# Changes to an antibody Fv modelled against a phage tail assembly chaperone-like protein

The target was a phage tail assembly chaperone-like domain-containing protein from *Sinirhodobacter populi*.

Target sequence: MIRASIYDANGAIIAVGLYPNAETLALNVPAGGGWIEGHVNPNSVYVADGNVVVRPDRPTACHVWDWSALTWVEDAGATASVWSALRAERDRRLDASDKYTAPDYPQTDEQRIARLAYRQDLRDLPENTVDPCNPDWPELPSQ

Starting Fv, numbered sequentially along each chain: VH: EVQLVESGGGLVQPGGSLRLSCAASGFTFSRKAMSWVRQAPGKGLEWVSVIGKNGRTKYADSVKGRFTISRHNSKNTLYLQMNSLRAEDTAVYYCARGGRSLSVWGQGTTVTVSS VL: DIVMTQSPSFLSASVGDRVTITCRASQGISSIYLAWYQQKPGKAPKLLIYAADKLESGVPSRFSGSGSGTEFTLTISSLQPEDFATYYCQQDLNPAPLTFGQGTKLEIK

Folding the sequences together gives this model.
Amino acid sequence: MIRASIYDANGAIIAVGLYPNAETLALNVPAGGGWIEGHVNPNSVYVADGNVVVRPDRPTACHVWDWSALTWVEDAGATASVWSALRAERDRRLDASDKYTAPDYPQTDEQRIARLAYRQDLRDLPENTVDPCNPDWPELPSQ
Amino acid sequence: EVQLVESGGGLVQPGGSLRLSCAASGFTFSRKAMSWVRQAPGKGLEWVSVIGKNGRTKYADSVKGRFTISRHNSKNTLYLQMNSLRAEDTAVYYCARGGRSLSVWGQGTTVTVSS
Amino acid sequence: DIVMTQSPSFLSASVGDRVTITCRASQGISSIYLAWYQQKPGKAPKLLIYAADKLESGVPSRFSGSGSGTEFTLTISSLQPEDFATYYCQQDLNPAPLTFGQGTKLEIK
């Protein structure tokens, strides 16, 4: 029995398993692909020139692995998920600062102005963010 | 009272350079994303570039490597440095407030690239 | 890139008519990044509608927007003489470049 990891023409691991012999194993290899002895994690490596290479770190949550380029690329779907998370966190911060909008909340005029500006920056954050994986969160004014 | 006023347009030869300026007033400039959009004579609108409040930038492929967007927040001014100008860069250039929905527009400045 | 295709490219209508302009995206886009602009001859564009269906402050209520996915519409419920203009749709689905439709020129009979 041979413990093997099979890769395709792009270097992606497509199967990890046990094979009776090299002849049987070779029948499972796609055109342009190959195999290596042992089991590897398909999600953490690629194969180049017959060698297992560990992928570089994902640059941001907006990136996905591109098998044709063998690198991380920006992806519309991943970016959409990051936008959703950004809006959810922005809404949590608005909720946490709702108290500063009460007419009877004990604060100075200067504090009130700064806190309302902070809340407006939160409301505007999606409009003013170019890259959602690098947002410039407004800071809550100090007391 | 929100206003954007572009300047710096003119006639320039191919391969030349220009720097456009956009003076902003009536709002907190440092808190807003800012964009450049252009319109060639008789044509539609074409987005050029955007700069976020944190200085992140994005460019249309047609200008990438030749144009540089920048901002000077204490002067309330947006800039577009245009290098290696081509005839197809001939347009009215608008600055606009926003990165997604362009809520306020200037009246534009005309750039003509011609021998 | 996301191609925005408007229809019709040119429209002639009478005062009081209901006018509909359609914008089709080459792939699905989030409606929160769809906007409509009006541009009168010799003037800068003006934002009319943002987030597909939200009216910008100061824009007359005869303007409305709708749609989702790949198809969006701008409607003028009762056309006025001052509505003579070119109309553009616009999307910004990050990381794709921001793009405008080719425009719809509206002439008043």

All structures and effects reported here were computed rather than measured.

## Trial 1: VH K32Y, I51N and G98Y

The variant carrying VH K32Y, I51N and G98Y was predicted to bind far less tightly than the starting design. VH Lys32 had formed a salt bridge with the target's Asp124, while VH Ile51 and Gly98 had only grazed its Val130 and Glu127, respectively. No reliable pose emerged, so lost charge and added bulk both remained possible causes.

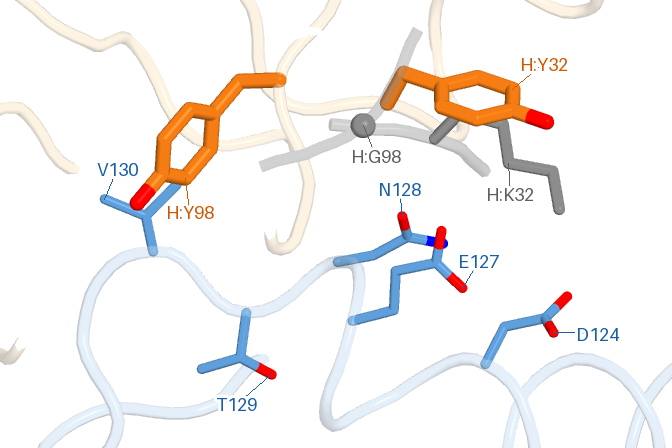
VH K32Y and G98Y near Asp124 and Glu127 to Val130, with old side chains gray, new ones orange and target residues blue. Each close-up shows one of several predicted models, with close polar atoms joined by dashes; the text counts only contacts that most of the models share.

## Trial 2: VH N54S

VH N54S tended to leave predicted binding alone. In CDR-H2, the asparagine had hydrogen-bonded to the backbone of the target's Asn134 and rested against Asp136, which the shorter serine merely brushed. Those asparagine contacts therefore seemed dispensable, and the starting design was kept.

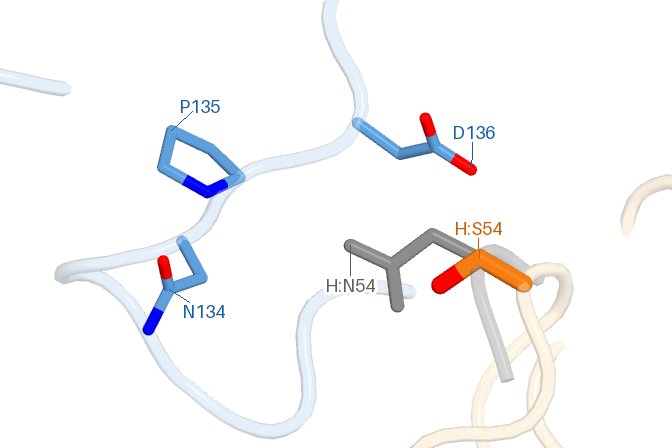
VH N54S beside the target's Asn134, Pro135 and Asp136.

## Trial 3: VH G98I

Predicted binding strength with VH G98I was far lower than for the starting design. This CDR-H3 glycine had scarcely met the target's Glu127, yet isoleucine left no credible pose. The loop probably needed glycine's small size or backbone freedom, which could also explain the first trial.

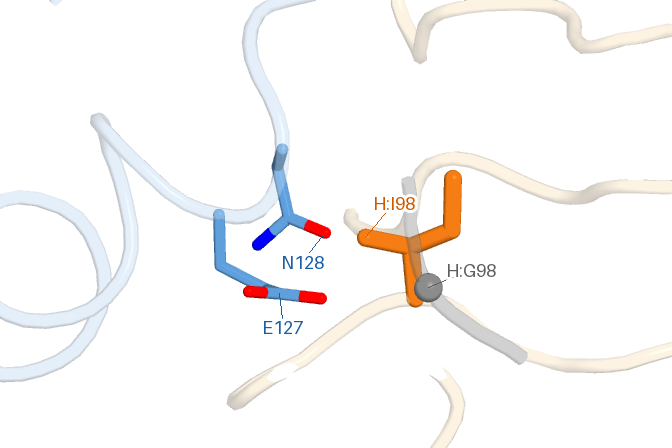
VH G98I laid onto the earlier pose, near the target's Glu127 and Asn128.

## Trial 4: VH R31K, G52Y and N54Y

Together, VH R31K, G52Y and N54Y fell far behind the starting design in predicted binding. VH Arg31 had made a salt bridge with the target's Asp121, and Gly52 had lain at the edge of contact with Asn128 and Val130. Two tyrosines may have crowded CDR-H2, but without a dependable pose no single change could be blamed.

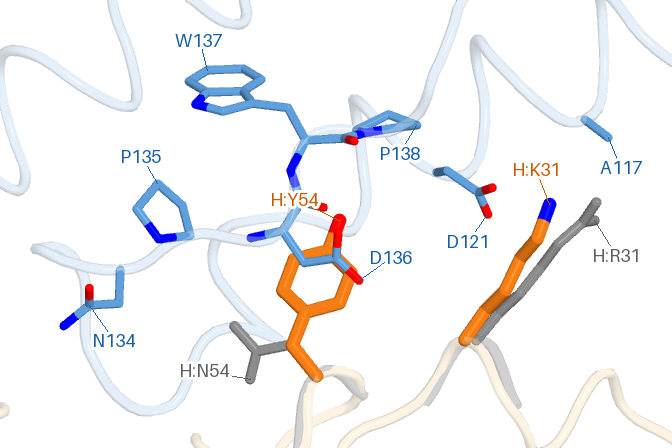
VH N54Y and R31K laid onto the earlier pose, near the target's Asp121 and Asn134 to Pro138.

## Trial 5: VH A33L and S101G with VL I32L

Compared with the starting design, VH A33L and S101G with VL I32L gave weaker predicted binding. VH Leu33 extended alanine's packing from the target's Asn128 to Thr129 and Val130, and VL Leu32 still lay against Arg87. However, VH positions 99, 100 and 101 all lost their backbone hydrogen bonds to Glu127. The extra packing apparently did not compensate for loosening CDR-H3.

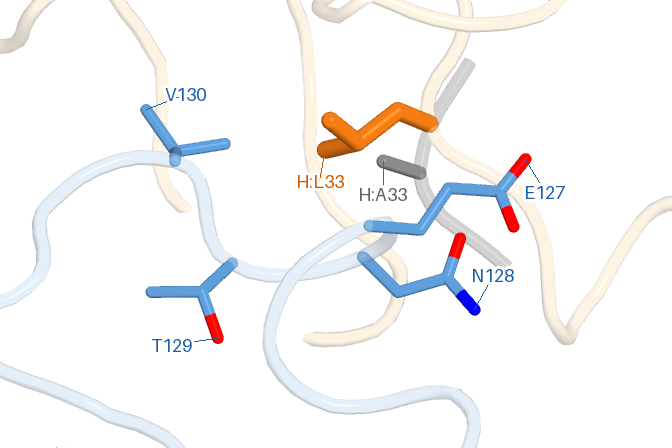
VH A33L beside the target's Glu127 to Val130.

## Trial 6: VH R56W and S101R with VL N94L

For VH R56W and S101R with VL N94L, predicted binding was far lower. The original residues had hydrogen-bonded to the target's Asn134, Glu127 and Val130, respectively. The variant could not be placed with confidence, leaving the roles of added bulk and lost polar groups unresolved.

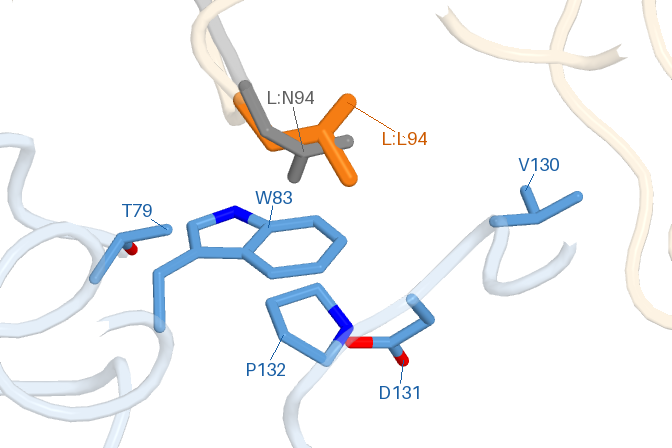
VL N94L near the target's Thr79, Trp83 and Val130 to Pro132.

## Trial 7: VL Y33F

The VL Y33F variant was predicted to bind more tightly than the starting design. The CDR-L1 tyrosine had only skimmed the target's Trp83 and Arg87, whereas phenylalanine packed against Trp83. Removing the hydroxyl plausibly let the ring settle against this aromatic helix residue. Elsewhere, VH Arg100 gained hydrogen bonds to the backbone of Pro126 and Val130, while VH Asn54, Arg56 and Gly99 each lost one. This became the best design so far.

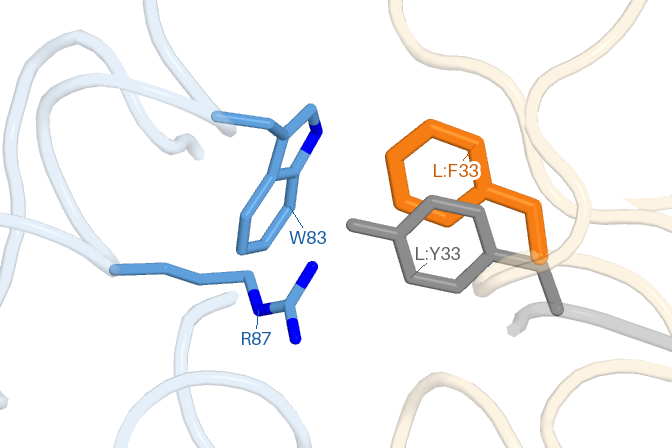
VL Y33F beside the target's Trp83 and Arg87.

## Trial 8: VH K53V, N54K and S101N

The combination of VH K53V, N54K and S101N improved predicted binding over the best design so far. Valine added packing against the target's Asn128 to the existing Asp136 contact. VH Lys54 stayed against Asp136 and reached the backbone of Trp137 with a hydrogen bond, as might suit a long, positive side chain beside an acidic loop. VH Asn101 kept only serine's backbone bond to Glu127. All three changes were carried forward, although this trial could not separate their contributions.

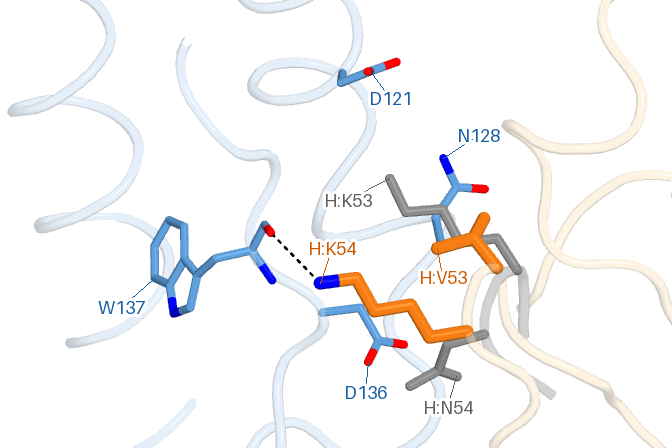
VH N54K and K53V near the target's Asp121, Asn128, Asp136 and Trp137.

## Trial 9: VH R56K

Predicted binding strength with VH R56K seemed level with the best design so far. Arginine had packed against the target's Val130 and Asn134, while lysine left Val130 and formed a salt bridge with Asp136. VH Lys54 lost its bond to Trp137, perhaps cancelling the gain, and the change was not kept.

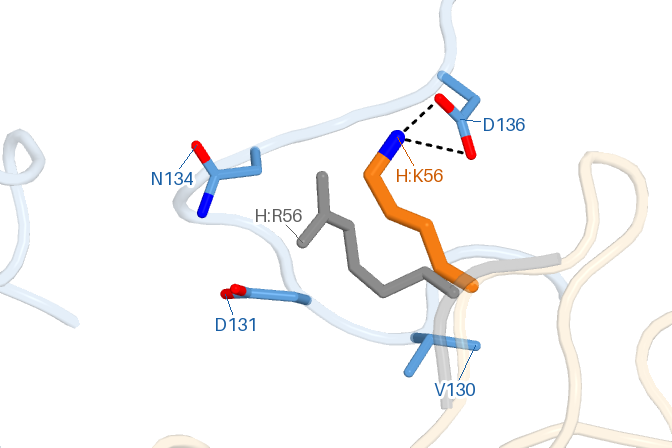
VH R56K among the target's Val130, Asp131, Asn134 and Asp136.

## Trial 10: VH R31L and R56T with VL F33R

VH R31L and R56T with VL F33R greatly underperformed the best design so far in predicted binding. The changes removed the charge paired with the target's Asp121, shortened the side chain on Val130 and Asn134, and replaced the ring against Trp83. No trustworthy pose remained to show which mattered most.

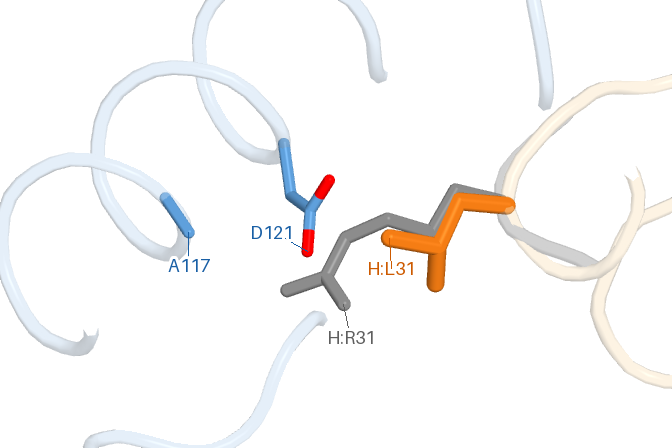
VH R31L laid onto the earlier pose, near the target's Ala117 and Asp121.

## Trial 11: VH R31Q

Relative to the best design so far, VH R31Q was predicted to bind more weakly. Glutamine preserved the backbone hydrogen bond to the target's Asn128 but lost the salt bridge with Asp121. As no other contact changed, this pointed to the value of a positive charge at this CDR-H1 position.

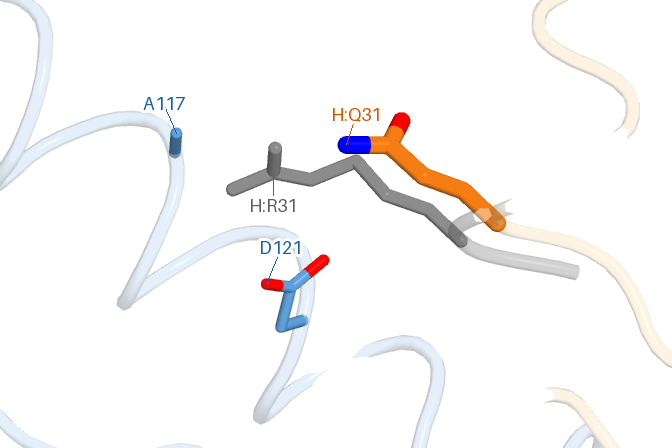
VH R31Q beside the target's Ala117 and Asp121.

## Trial 12: VH R56K and G99A with VL I32E

For VH R56K and G99A with VL I32E, predicted binding was higher, and this became the best design so far. VL Glu32 formed a salt bridge with the target's Arg87, which isoleucine had hardly reached. VH Ala99 kept glycine's backbone bond to Glu127 and added packing against Asn128 and Val130. VH Lys56 paired with Asp136 and bonded to the Asn134 backbone, while VH Lys54 gained a salt bridge with Glu139.

Because R56K alone had made little difference, the gain probably required one or both of the other changes. The glutamate may also have eased repulsion from VH Arg100, now close to Arg87.

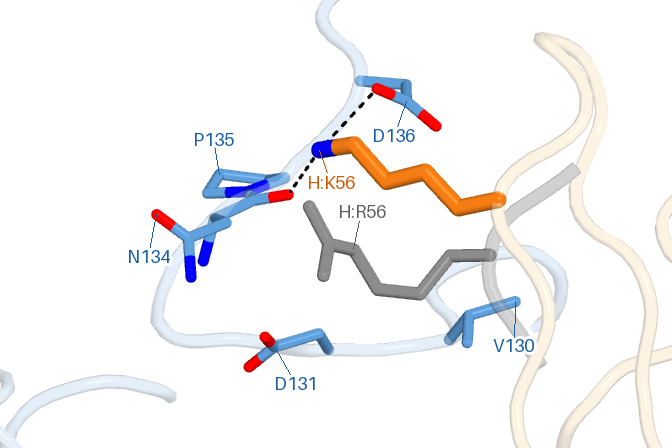
VH R56K near the target's Val130, Asp131 and Asn134 to Asp136.

## Trial 13: VH R31I with VL E32D and A96R

The variant with VH R31I and VL E32D and A96R was predicted to bind far less tightly than the best design so far. Isoleucine gave up the salt bridge with the target's Asp121, although VL Asp32 retained the one with Arg87. VL Arg96 traded alanine's faint contact with Val130 for an equally faint one with Glu74. VH Lys54 also lost Glu139, so two broken charge pairs may have contributed.

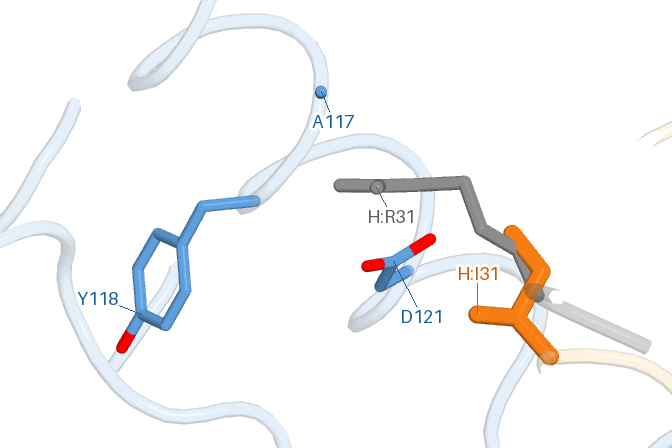
VH R31I beside the target's Ala117, Tyr118 and Asp121.

## Trial 14: VH A33H and G52M with VL F33T

Combining VH A33H and G52M with VL F33T sharply worsened predicted binding against the best design so far. Histidine lost alanine's packing and backbone bond to the target's Asn128, while methionine pressed against Val130. Threonine kept the Trp83 contact but lost Ala80. The pose shifted and VH Lys32 parted from Asp124, suggesting that the larger VH side chains had displaced the Fv.

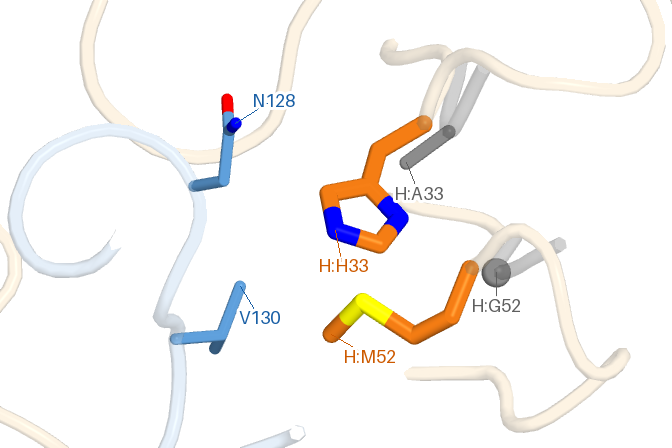
VH A33H and G52M near the target's Asn128 and Val130, with the old binder laid onto the new pose.

## Trial 15: VH R31N, V50K and V53Q

Predicted binding strength with VH R31N, V50K and V53Q was lower than for the best design so far. Asparagine made a backbone bond to the target's Asn128 but no salt bridge with Asp121. Glutamine packed against Asn128, and lysine put a charged side chain against hydrophobic Val130. VH Lys54 also lost its bonds to Trp137 and Glu139, leaving several plausible causes.

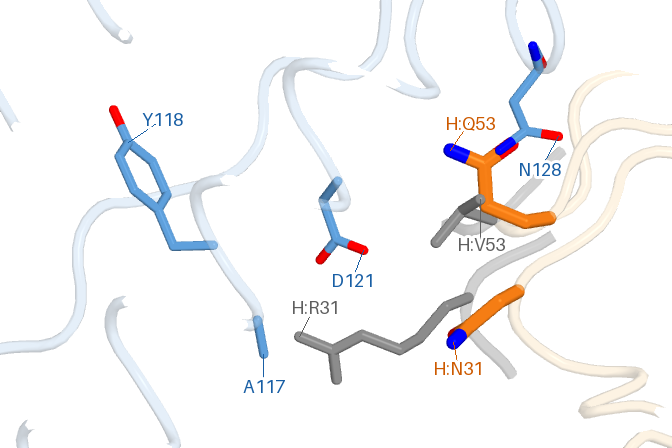
VH R31N and V53Q near the target's Ala117, Tyr118, Asp121 and Asn128.

## Trial 16: VH K54N

VH K54N underperformed the best design so far in predicted binding. The restored asparagine still lay against the target's Asp136, but lacked lysine's bond to the Trp137 backbone and its salt bridge with Glu139. This isolated change suggested that reach and charge mattered here, consistent with short, neutral asparagine and serine having been interchangeable earlier.

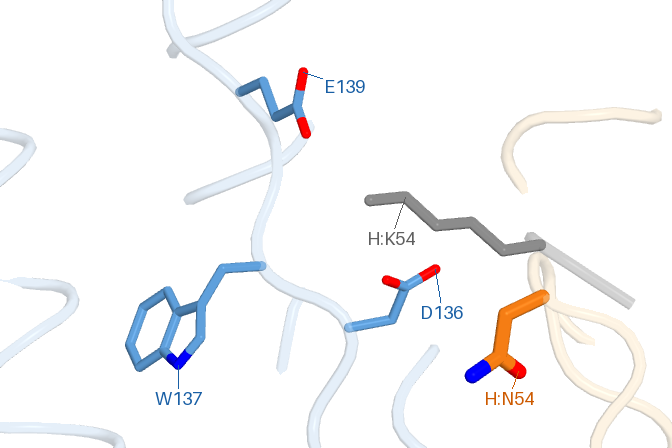
VH K54N beside the target's Asp136, Trp137 and Glu139.

## Trial 17: VH R31I, A99L and R100K

Against the best design so far, VH R31I, A99L and R100K gave far weaker predicted binding. Isoleucine again lacked the salt bridge with the target's Asp121. Leucine added packing on Thr129 but lost the backbone bond to Glu127. VH Lys100 only grazed Pro126 and Glu127, whereas arginine had bonded to both and packed against Trp83. Disruption of CDR-H3 probably compounded the lost charge pair.

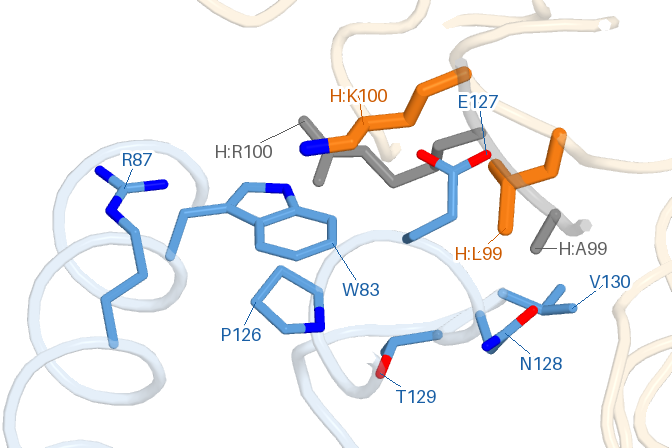
VH A99L and R100K near the target's Trp83, Arg87 and Pro126 to Val130.

## The final design

The best design overall came from trial 12 and carried VH K53V, N54K, R56K, G99A and S101N with VL I32E and Y33F. Its predicted binding was far better than at the start, although its modelled interface was only moderately confident.

Final sequence: VH: EVQLVESGGGLVQPGGSLRLSCAASGFTFSRKAMSWVRQAPGKGLEWVSVIGVKGKTKYADSVKGRFTISRHNSKNTLYLQMNSLRAEDTAVYYCARGARNLSVWGQGTTVTVSS VL: DIVMTQSPSFLSASVGDRVTITCRASQGISSEFLAWYQQKPGKAPKLLIYAADKLESGVPSRFSGSGSGTEFTLTISSLQPEDFATYYCQQDLNPAPLTFGQGTKLEIK

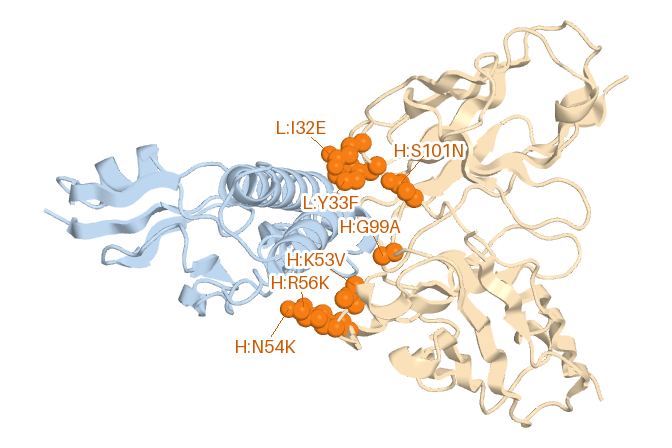
The final complex, with the target pale blue, the binder pale orange and changed side chains as orange spheres.

## What the target wants from a binder

The predictions favored positive side chains facing the target's acidic residues. Single changes supported VH Arg31 against Asp121 and VH Lys54 against Glu139. VH Lys32, Lys56 and Lys58 paired with Asp124, Asp136 and Asp131, respectively, though arginine had served equally well at position 56.

Along the target's Pro126 to Val130, the favored arrangement combined backbone hydrogen bonds from VH Ala33, Ala99 and Arg100 with compact packing from the two alanines and VH Val50. On the helix bearing Trp83, the predictions preferred phenylalanine to tyrosine at VL 33, with VL Leu93 and Pro95 adding nonpolar contacts. Glutamate at VL 32 complemented Arg87, although it was never tested alone.

The predictions argued most directly against neutral residues at VH 31 and 54 and against bulk at VH 98. Large side chains at VH 33, 52 and 99 also appeared unfavorable, but only in combined changes.